# Mutating a minibinder against an Arc family DNA-binding protein

The target is an Arc family DNA-binding protein from Rhodobacterales.

Target sequence: MSEDQNRTLIDKFMLRLPDGMRGRVKAAAEANNRSMNAEIVATLEEKYPAPVIEYDPERVAELLERMQAALDSYSEPGASEEDMRQRMAEFAALRDEVRQYLPRKQGETRE

Starting binder sequence: SRYDEIRRALERTLAAAERRGFDRIAAKTRRVLDVVAAREGEDTPEAFADILDAGLDIADAMPELPGASSADRREVLGPFRRFLQVI

The predicted pose of the binder on its target:
Amino acid sequence: MSEDQNRTLIDKFMLRLPDGMRGRVKAAAEANNRSMNAEIVATLEEKYPAPVIEYDPERVAELLERMQAALDSYSEPGASEEDMRQRMAEFAALRDEVRQYLPRKQGETRE
Amino acid sequence: SRYDEIRRALERTLAAAERRGFDRIAAKTRRVLDVVAAREGEDTPEAFADILDAGLDIADAMPELPGASSADRREVLGPFRRFLQVI
Repeated sequence: MSEDQNRTLIDKFMLRLPDGMRGRVKAAAEANNRSMNAEIVATLEEKYPAPVIEYDPERVAELLERMQAALDSYSEPGASEEDMRQRMAEFAALRDEVRQYLPRKQGETRE
Repeated sequence: SRYDEIRRALERTLAAAERRGFDRIAAKTRRVLDVVAAREGEDTPEAFADILDAGLDIADAMPELPGASSADRREVLGPFRRFLQVI
């Protein structure tokens, strides 16, 4: 299992429901002409809407400083391969986060 | 100027990558220099964000580095660190 698979479009986990709730969700999904999965996702989206991401230069600057620190650690003499791998993962996570705060590229869609 | 500092840091990154045979880092750095050239003269957040976004692609090539000595890593990453500092 790779970290890349954990970053696919599909995020899964097991959800245990109290007695009676599955039936209530099923009834609501039928009323809305959709699957139980679609009903649950729609309900969660109403409660936890995706954030509106805007360009944030101060946040970008903070993240870039942390990326510089990660590079400094990666370049240290005597670092183990495990340490280097961890620093690479930290750098990659910071890079991905920076991109969320940059202006959207021409032709990109939210979907 | 800011463009001069950015270009110099990227040129040093490219030269170091070429000397050490880090071909993927070199290829990605050349692309960033193309974006710098296309944007030169613009003093807008969008221009610098485009340059930064292209520069972040260099991170995808960093798996080339674990086989190198710490001195070789510093030679390439020092100038790239400078790019992150001045962008």

All structures and effects described here are computed predictions for the binding interface, not measurements.

## Design 1: D53Y + P66V

Binder Asp53 forms a salt bridge and a backbone hydrogen bond with target Arg99, while binder Pro66 grazes target Tyr74 and Met84. Do these mutations damage the interface?

Result: No, predicted binding holds. Tyr53 keeps the hydrogen bond and packs against target Arg99 and Leu102, and Val66 meets target Glu81 and Met88. Added packing may offset the lost salt bridge. The starting binder remains the baseline, the best design so far.

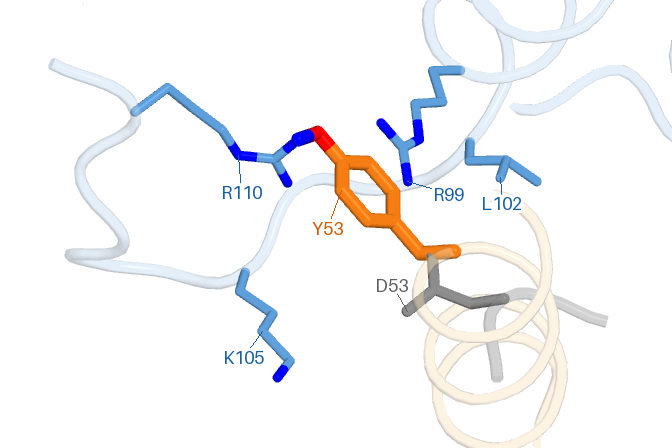
D53Y near target Arg99 and Leu102, with the old side chain gray, the new one orange and target residues blue. Only one of the repeated predictions is pictured each time, with dashes for its possible hydrogen bonds; a bond that most other predictions lack is treated as absent in the text.

## Design 2: L56V + R73F

Binder Leu56 sits against target Met67, Arg95, Val98 and Arg99. Binder Arg73 touches target Tyr74 and Met84 and hydrogen-bonds to the Tyr74 backbone. Does this design gain or lose affinity relative to the baseline?

Result: Neither; predicted affinity is conserved. Val56 retains target Met67 and Arg95, and Phe73 retains Tyr74. New contacts from binder Leu84 and Ile87 may compensate for those lost.

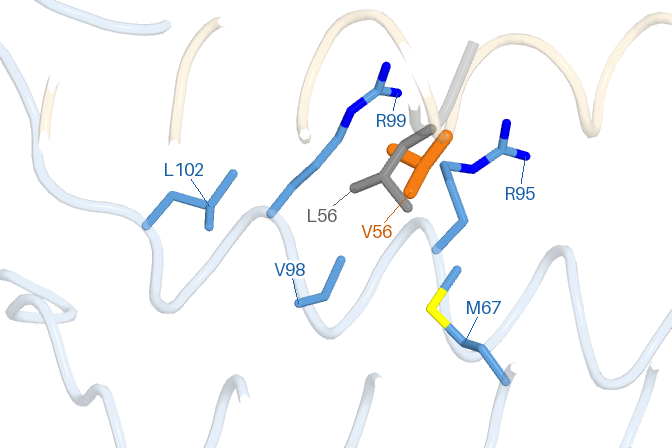
L56V among target Met67, Arg95, Val98 and Arg99.

## Design 3: R74A + I87L

Binder Arg74 lies against target Ser75 and hydrogen-bonds to its backbone; binder Ile87 only brushes target Leu64. Is the effect on affinity positive, negative or null?

Result: Null, as modelled. Ala74 loses the hydrogen bond and Leu87 stays marginal, suggesting that neither position contributes much.

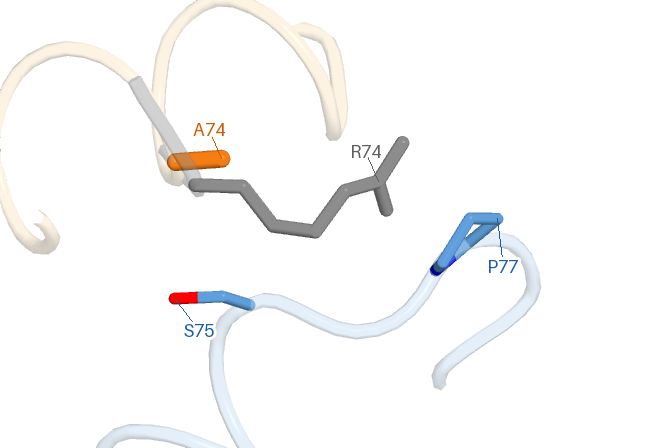
R74A beside target Ser75 and Pro77.

## Design 4: R31E + D72S

Binder Arg31, in helix 2, and Asp72, in helix 4, have no steady contact with the target. Does mutating them gain or lose affinity?

Result: Neither; computed affinity is essentially unchanged. Glu31 and Ser72 also stay clear of the target, which probably explains why even a charge reversal is tolerated.

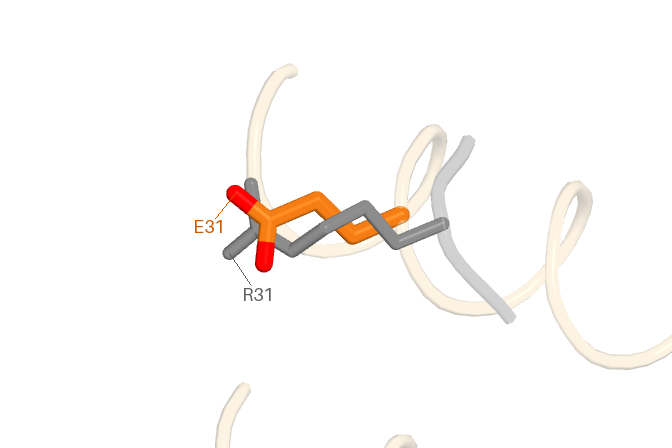
R31E, with no target residue near enough to draw.

## Design 5: L52Y + Q85N

Binder Leu52, in helix 3, packs against target Leu64, and binder Gln85 skims target Gln68. Is this pair an upgrade?

Result: No, a large predicted downgrade. Tyr52 contacts target Leu102 instead, and Asn85 hydrogen-bonds to Gln68. Binder Leu56 loses target Met67 and Val98, and binder Pro45 loses target Tyr55. The bulky ring may push helix 3 out of place, though the two mutations are not separated.

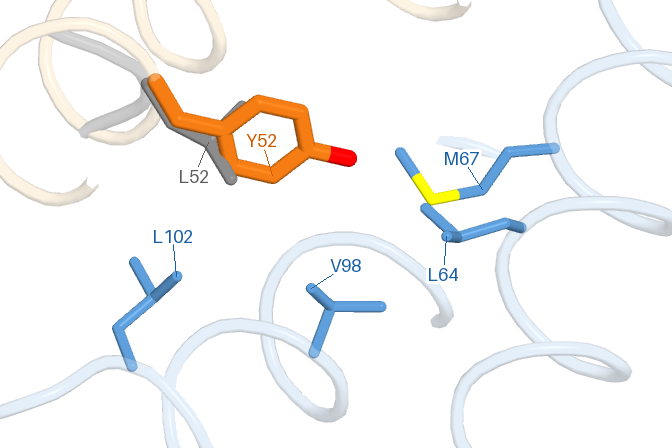
L52Y near target Leu64, Met67, Val98 and Leu102, with the old binder overlaid on the new pose.

## Design 6: L52A + L77H

Binder Leu52 contacts target Leu64, while binder Leu77 rests on target Leu71 and Tyr74. Does replacing both damage the interface?

Result: Yes, predicted binding suffers badly, and no reliable bound arrangement emerges. Alanine removes most of one nonpolar side chain, and histidine brings polarity to another hydrophobic contact. Either could be responsible.

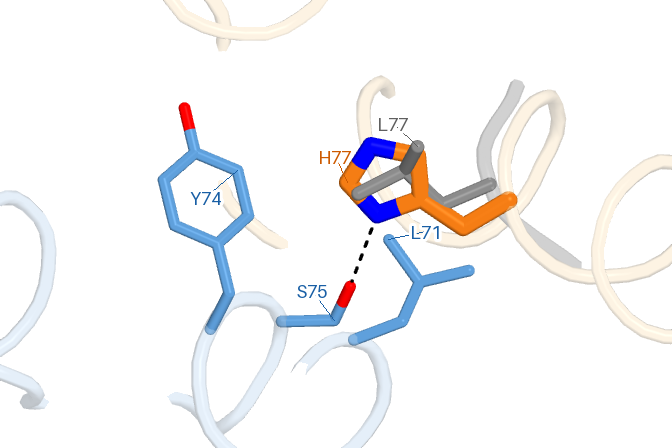
L77H beside target Leu71, Tyr74 and Ser75.

## Design 7: L65K + P66S

At the end of helix 3, binder Leu65 packs on target Tyr74, and binder Pro66 lightly touches Tyr74 and Met84. Does this design gain or lose affinity against the baseline?

Result: Neither; modelled affinity is conserved. Lys65 and Ser66 make no lasting target contact, so the original pair appears dispensable.

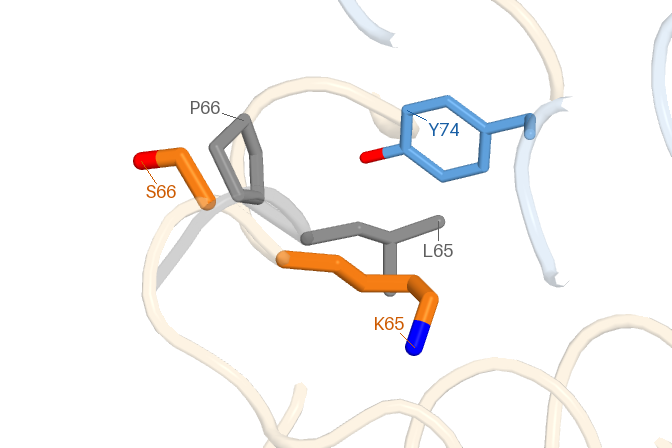
L65K + P66S near target Tyr74.

## Design 8: A59L + R81V

Binder Ala59 touches target Phe91. Binder Arg81 packs along target Gln68 and Asp72, hydrogen-bonding to the first and forming a salt bridge with the second. Is the effect positive, negative or null?

Result: Negative, by prediction. Val81 touches target Gln68 and Leu71 but cannot form either polar link. Leu59 meets target Met67 and Arg95, while binder Phe80 and Leu84 lose target Phe91. Lost polar pairing and crowding are both plausible causes.

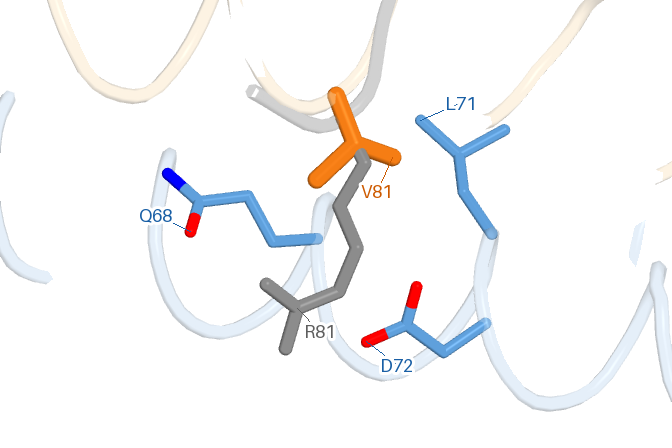
R81V beside target Gln68, Leu71 and Asp72.

## Design 9: D57Y + L84M

Binder Asp57 forms a salt bridge with target Arg99, and binder Leu84 lies on target Gln68 and Phe91. Does this design gain or lose affinity?

Result: It loses predicted affinity. Met84 keeps both contacts and adds target Met67. Tyr57 hydrogen-bonds to target Arg99 and packs against it, but the salt bridge is gone, and binder Asp53 and Leu56 each lose a contact with that arginine. Disruption around Arg99 seems the likelier cause.

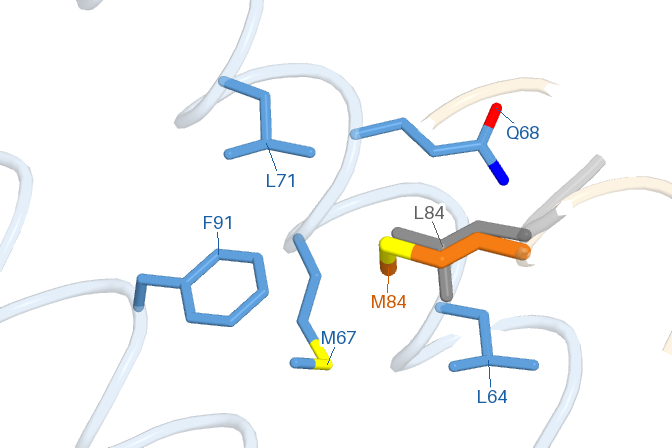
L84M among target Met67, Gln68 and Phe91.

## Design 10: L52G + P63V

Binder Leu52 packs on target Leu64, and binder Pro63 on target Met88. Are these mutations an upgrade?

Result: No, a steep predicted downgrade, with the binder's placement left uncertain. Glycine removes the side chain and tends to destabilize helices. All three replacements of Leu52 accompany large losses, which implicates it, although each comes with a second mutation.

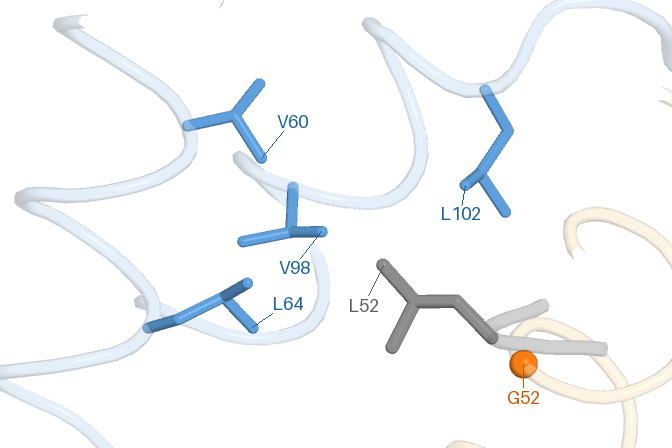
L52G near target Val60, Leu64, Val98 and Leu102.

## Design 11: L65F + S70G

Binder Leu65 contacts target Tyr74, and binder Ser70 contacts target Pro77. Does this pair damage the interface?

Result: No, binding likely holds in the model. Phe65 keeps the Tyr74 contact, while Gly70 lets go of Pro77. Both sites seem to be forgiving edge positions.

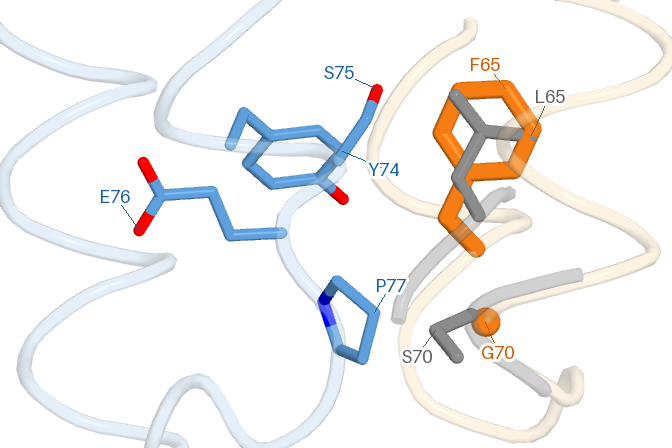
L65F + S70G beside target Tyr74, Ser75, Glu76 and Pro77.

## Design 12: L56R + L84M

Binder Leu56 nestles among target Met67, Arg95, Val98 and Arg99; binder Leu84 touches target Gln68 and Phe91. Does this design gain or lose affinity compared with the baseline?

Result: It loses a great deal of predicted affinity, and the complex cannot be modelled with confidence. Design 9 also contains L84M and loses less, so suspicion falls on Arg56. It would put a positive charge between two target arginines, in a site that accepts nonpolar leucine or valine.

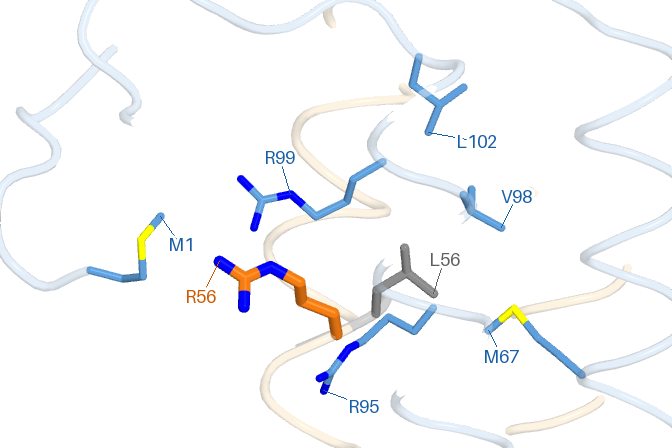
L56R among target Met67, Arg95, Val98 and Arg99.

## Design 13: P45Y + R74Y

Binder Pro45 rests on target Tyr55, and binder Arg74 touches target Ser75 and hydrogen-bonds to its backbone. Is the effect positive, negative or null?

Result: Null, as computed. Tyr45 keeps target Tyr55, adds Pro103 and hydrogen-bonds to the Tyr101 backbone. Binder Tyr74 hardly reaches target Ser75. Extra contacts at one edge need not bring a net benefit.

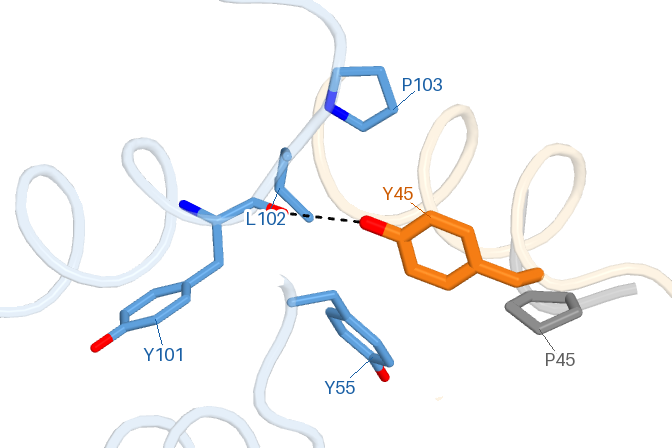
P45Y near target Tyr55, Tyr101 and Pro103.

## Design 14: A61V + L65T

Binder Ala61 has no stable target contact, and binder Leu65 leans on target Tyr74. Does this design gain or lose affinity?

Result: Neither; expected affinity stays about level. Val61 and Thr65 make no steady contacts, again suggesting that packing from position 65 is optional.

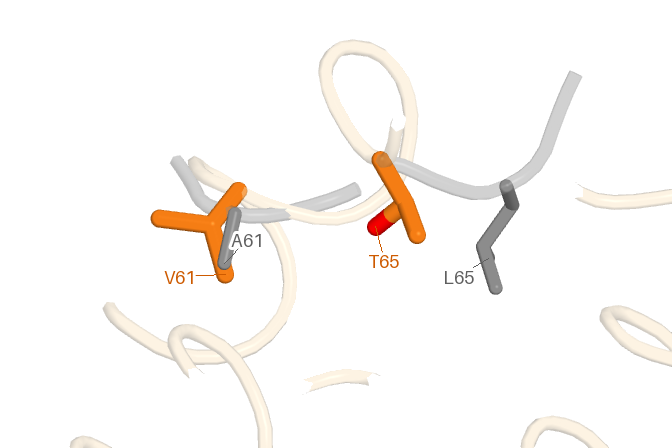
A61V + L65T, with the old binder overlaid on the new pose and no target residue close enough to show.

## Design 15: P66M + S70D

Binder Pro66 just reaches target Tyr74 and Met84, while binder Ser70 packs on target Pro77. Is this pair an upgrade?

Result: Yes, a predicted upgrade. Met66 packs against target Glu81, Met84 and Met88, and Asp70 keeps the Pro77 contact. The long, flexible methionine may cover a patch that proline, valine and serine cannot fill, though Asp70 could also contribute. Both mutations enter the baseline.

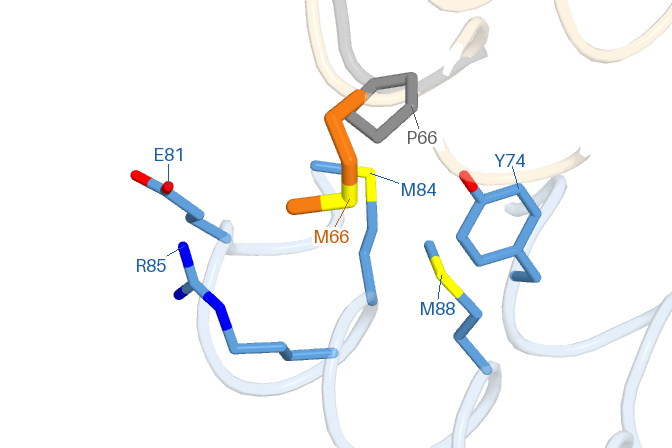
P66M among target Tyr74, Glu81, Met84 and Met88.

## Design 16: M62L + Q85K

In the new baseline, binder Met62 packs on target Leu71, Tyr74 and Phe91, and binder Gln85 grazes target Gln68. Do these mutations damage the interface?

Result: No, predicted binding holds. Leu62 keeps only target Phe91, and Lys85 remains peripheral. A shorter hydrophobic residue seems adequate at 62, but neither mutation is adopted.

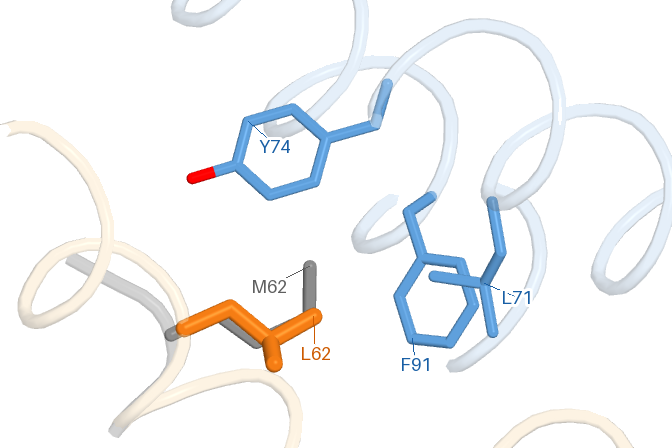
M62L beside target Leu71, Tyr74 and Phe91.

## Design 17: I25M + Q85K

Binder Ile25, in helix 2, makes no steady target contact, and binder Gln85 skims target Gln68. Does this design gain or lose affinity relative to the baseline?

Result: It gains predicted affinity, and both mutations are carried forward. Met25 stays off the target and Lys85 still only skims Gln68, so direct contacts do not explain the gain. Elsewhere, binder Ile58 meets target Phe91 and binder Met66 meets target Tyr74, while binder Phe80 loses target Leu71 and Phe91. A subtle repacking is possible.

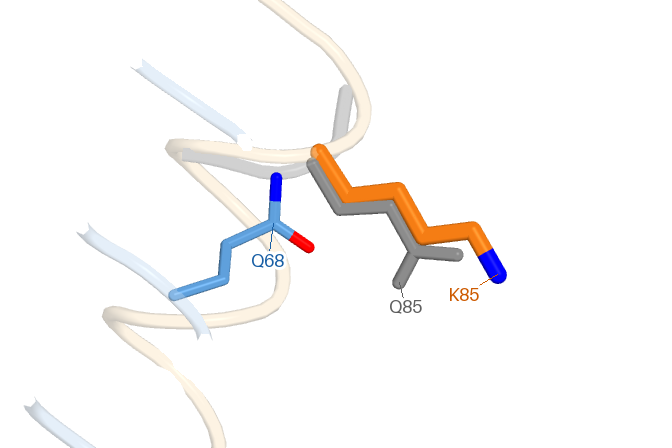
Q85K near target Gln68.

## Design 18: D60R + M62L

Binder Asp60 forms a salt bridge with target Arg95. Binder Met62 now touches target Leu71, Tyr74, Met88 and Phe91. Is the effect positive, negative or null?

Result: Strongly negative, as predicted by the model. Arg60 sits close to the like charges of target Arg95 and Arg99, while Leu62 keeps all those packing partners except Phe91. M62L is tolerated in design 16, on a slightly different background, so repulsion replacing attraction is the likelier cause.

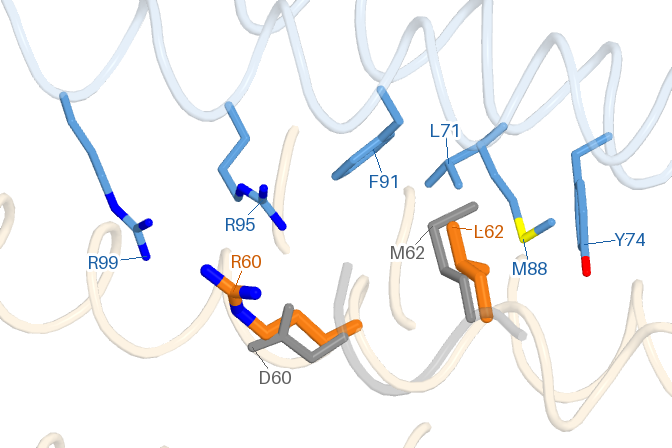
D60R + M62L near target Leu71, Tyr74, Phe91, Arg95 and Arg99.

## Design 19: D53R + R81L

Binder Asp53 forms a salt bridge with target Arg99, and binder Arg81 forms one with target Asp72 and hydrogen-bonds to Gln68. Does this design gain or lose affinity?

Result: It loses predicted affinity. Arg53 leaves target Arg99 for Leu102, Lys105 and the Pro103 backbone. Leu81 packs on target Gln68, Leu71 and Asp72 without polar links. Design 1 tolerates losing the Asp53 salt bridge, so the added positive charge or the loss of Arg81 probably matters more.

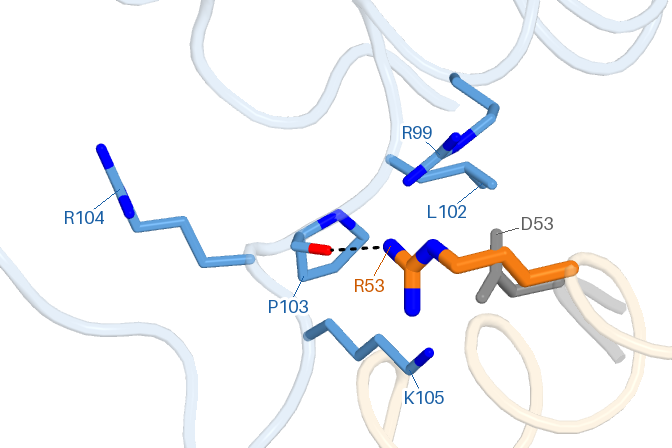
D53R near target Arg99, Leu102, Pro103 and Lys105.

## What this target wants from a binder

The best design is design 17, which carries I25M + P66M + S70D + Q85K. It is predicted to bind far better than the starting binder, with a confidently modelled interface.

Final binder sequence: SRYDEIRRALERTLAAAERRGFDRMAAKTRRVLDVVAAREGEDTPEAFADILDAGLDIADAMPELMGASDADRREVLGPFRRFLKVI

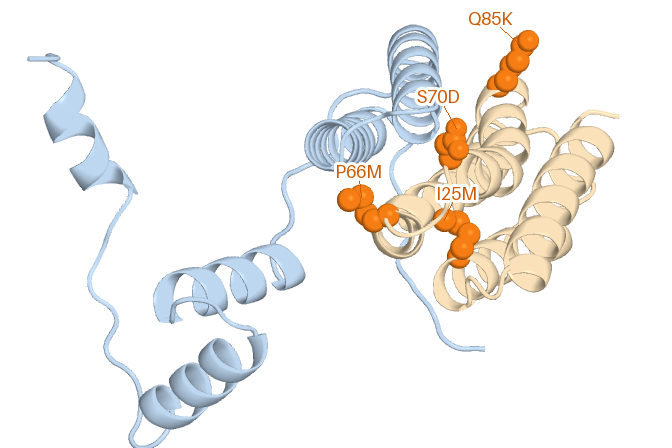
The final complex, with the target pale blue, the binder pale orange and side chains that differ from the start as orange spheres.

The predictions favor hydrophobic packing from binder helices 3 and 4, although paired mutations make each position's role an inference. Binder position 52 appears to need leucine against target Leu64, and 56 a nonpolar side chain near target Met67. Binder Ala59, Met62, Leu77 and Leu84 cover the surface around target Leu71, Tyr74 and Phe91. Methionine at binder 66 extends this packing to target Met84 and Met88.

They also favor complementary charges: binder Asp57 and Asp60 facing target Arg99 and Arg95, and binder Arg81 facing target Gln68 and Asp72. Binder 53 accepts aspartate or tyrosine, and positions 45, 65, 70 and 74 tolerate variety.

The changes to avoid, on these predictions, are a much smaller or bulkier residue at binder 52, arginine at 53, 56 or 60, and trading the charges at 57 or 81 for extra packing.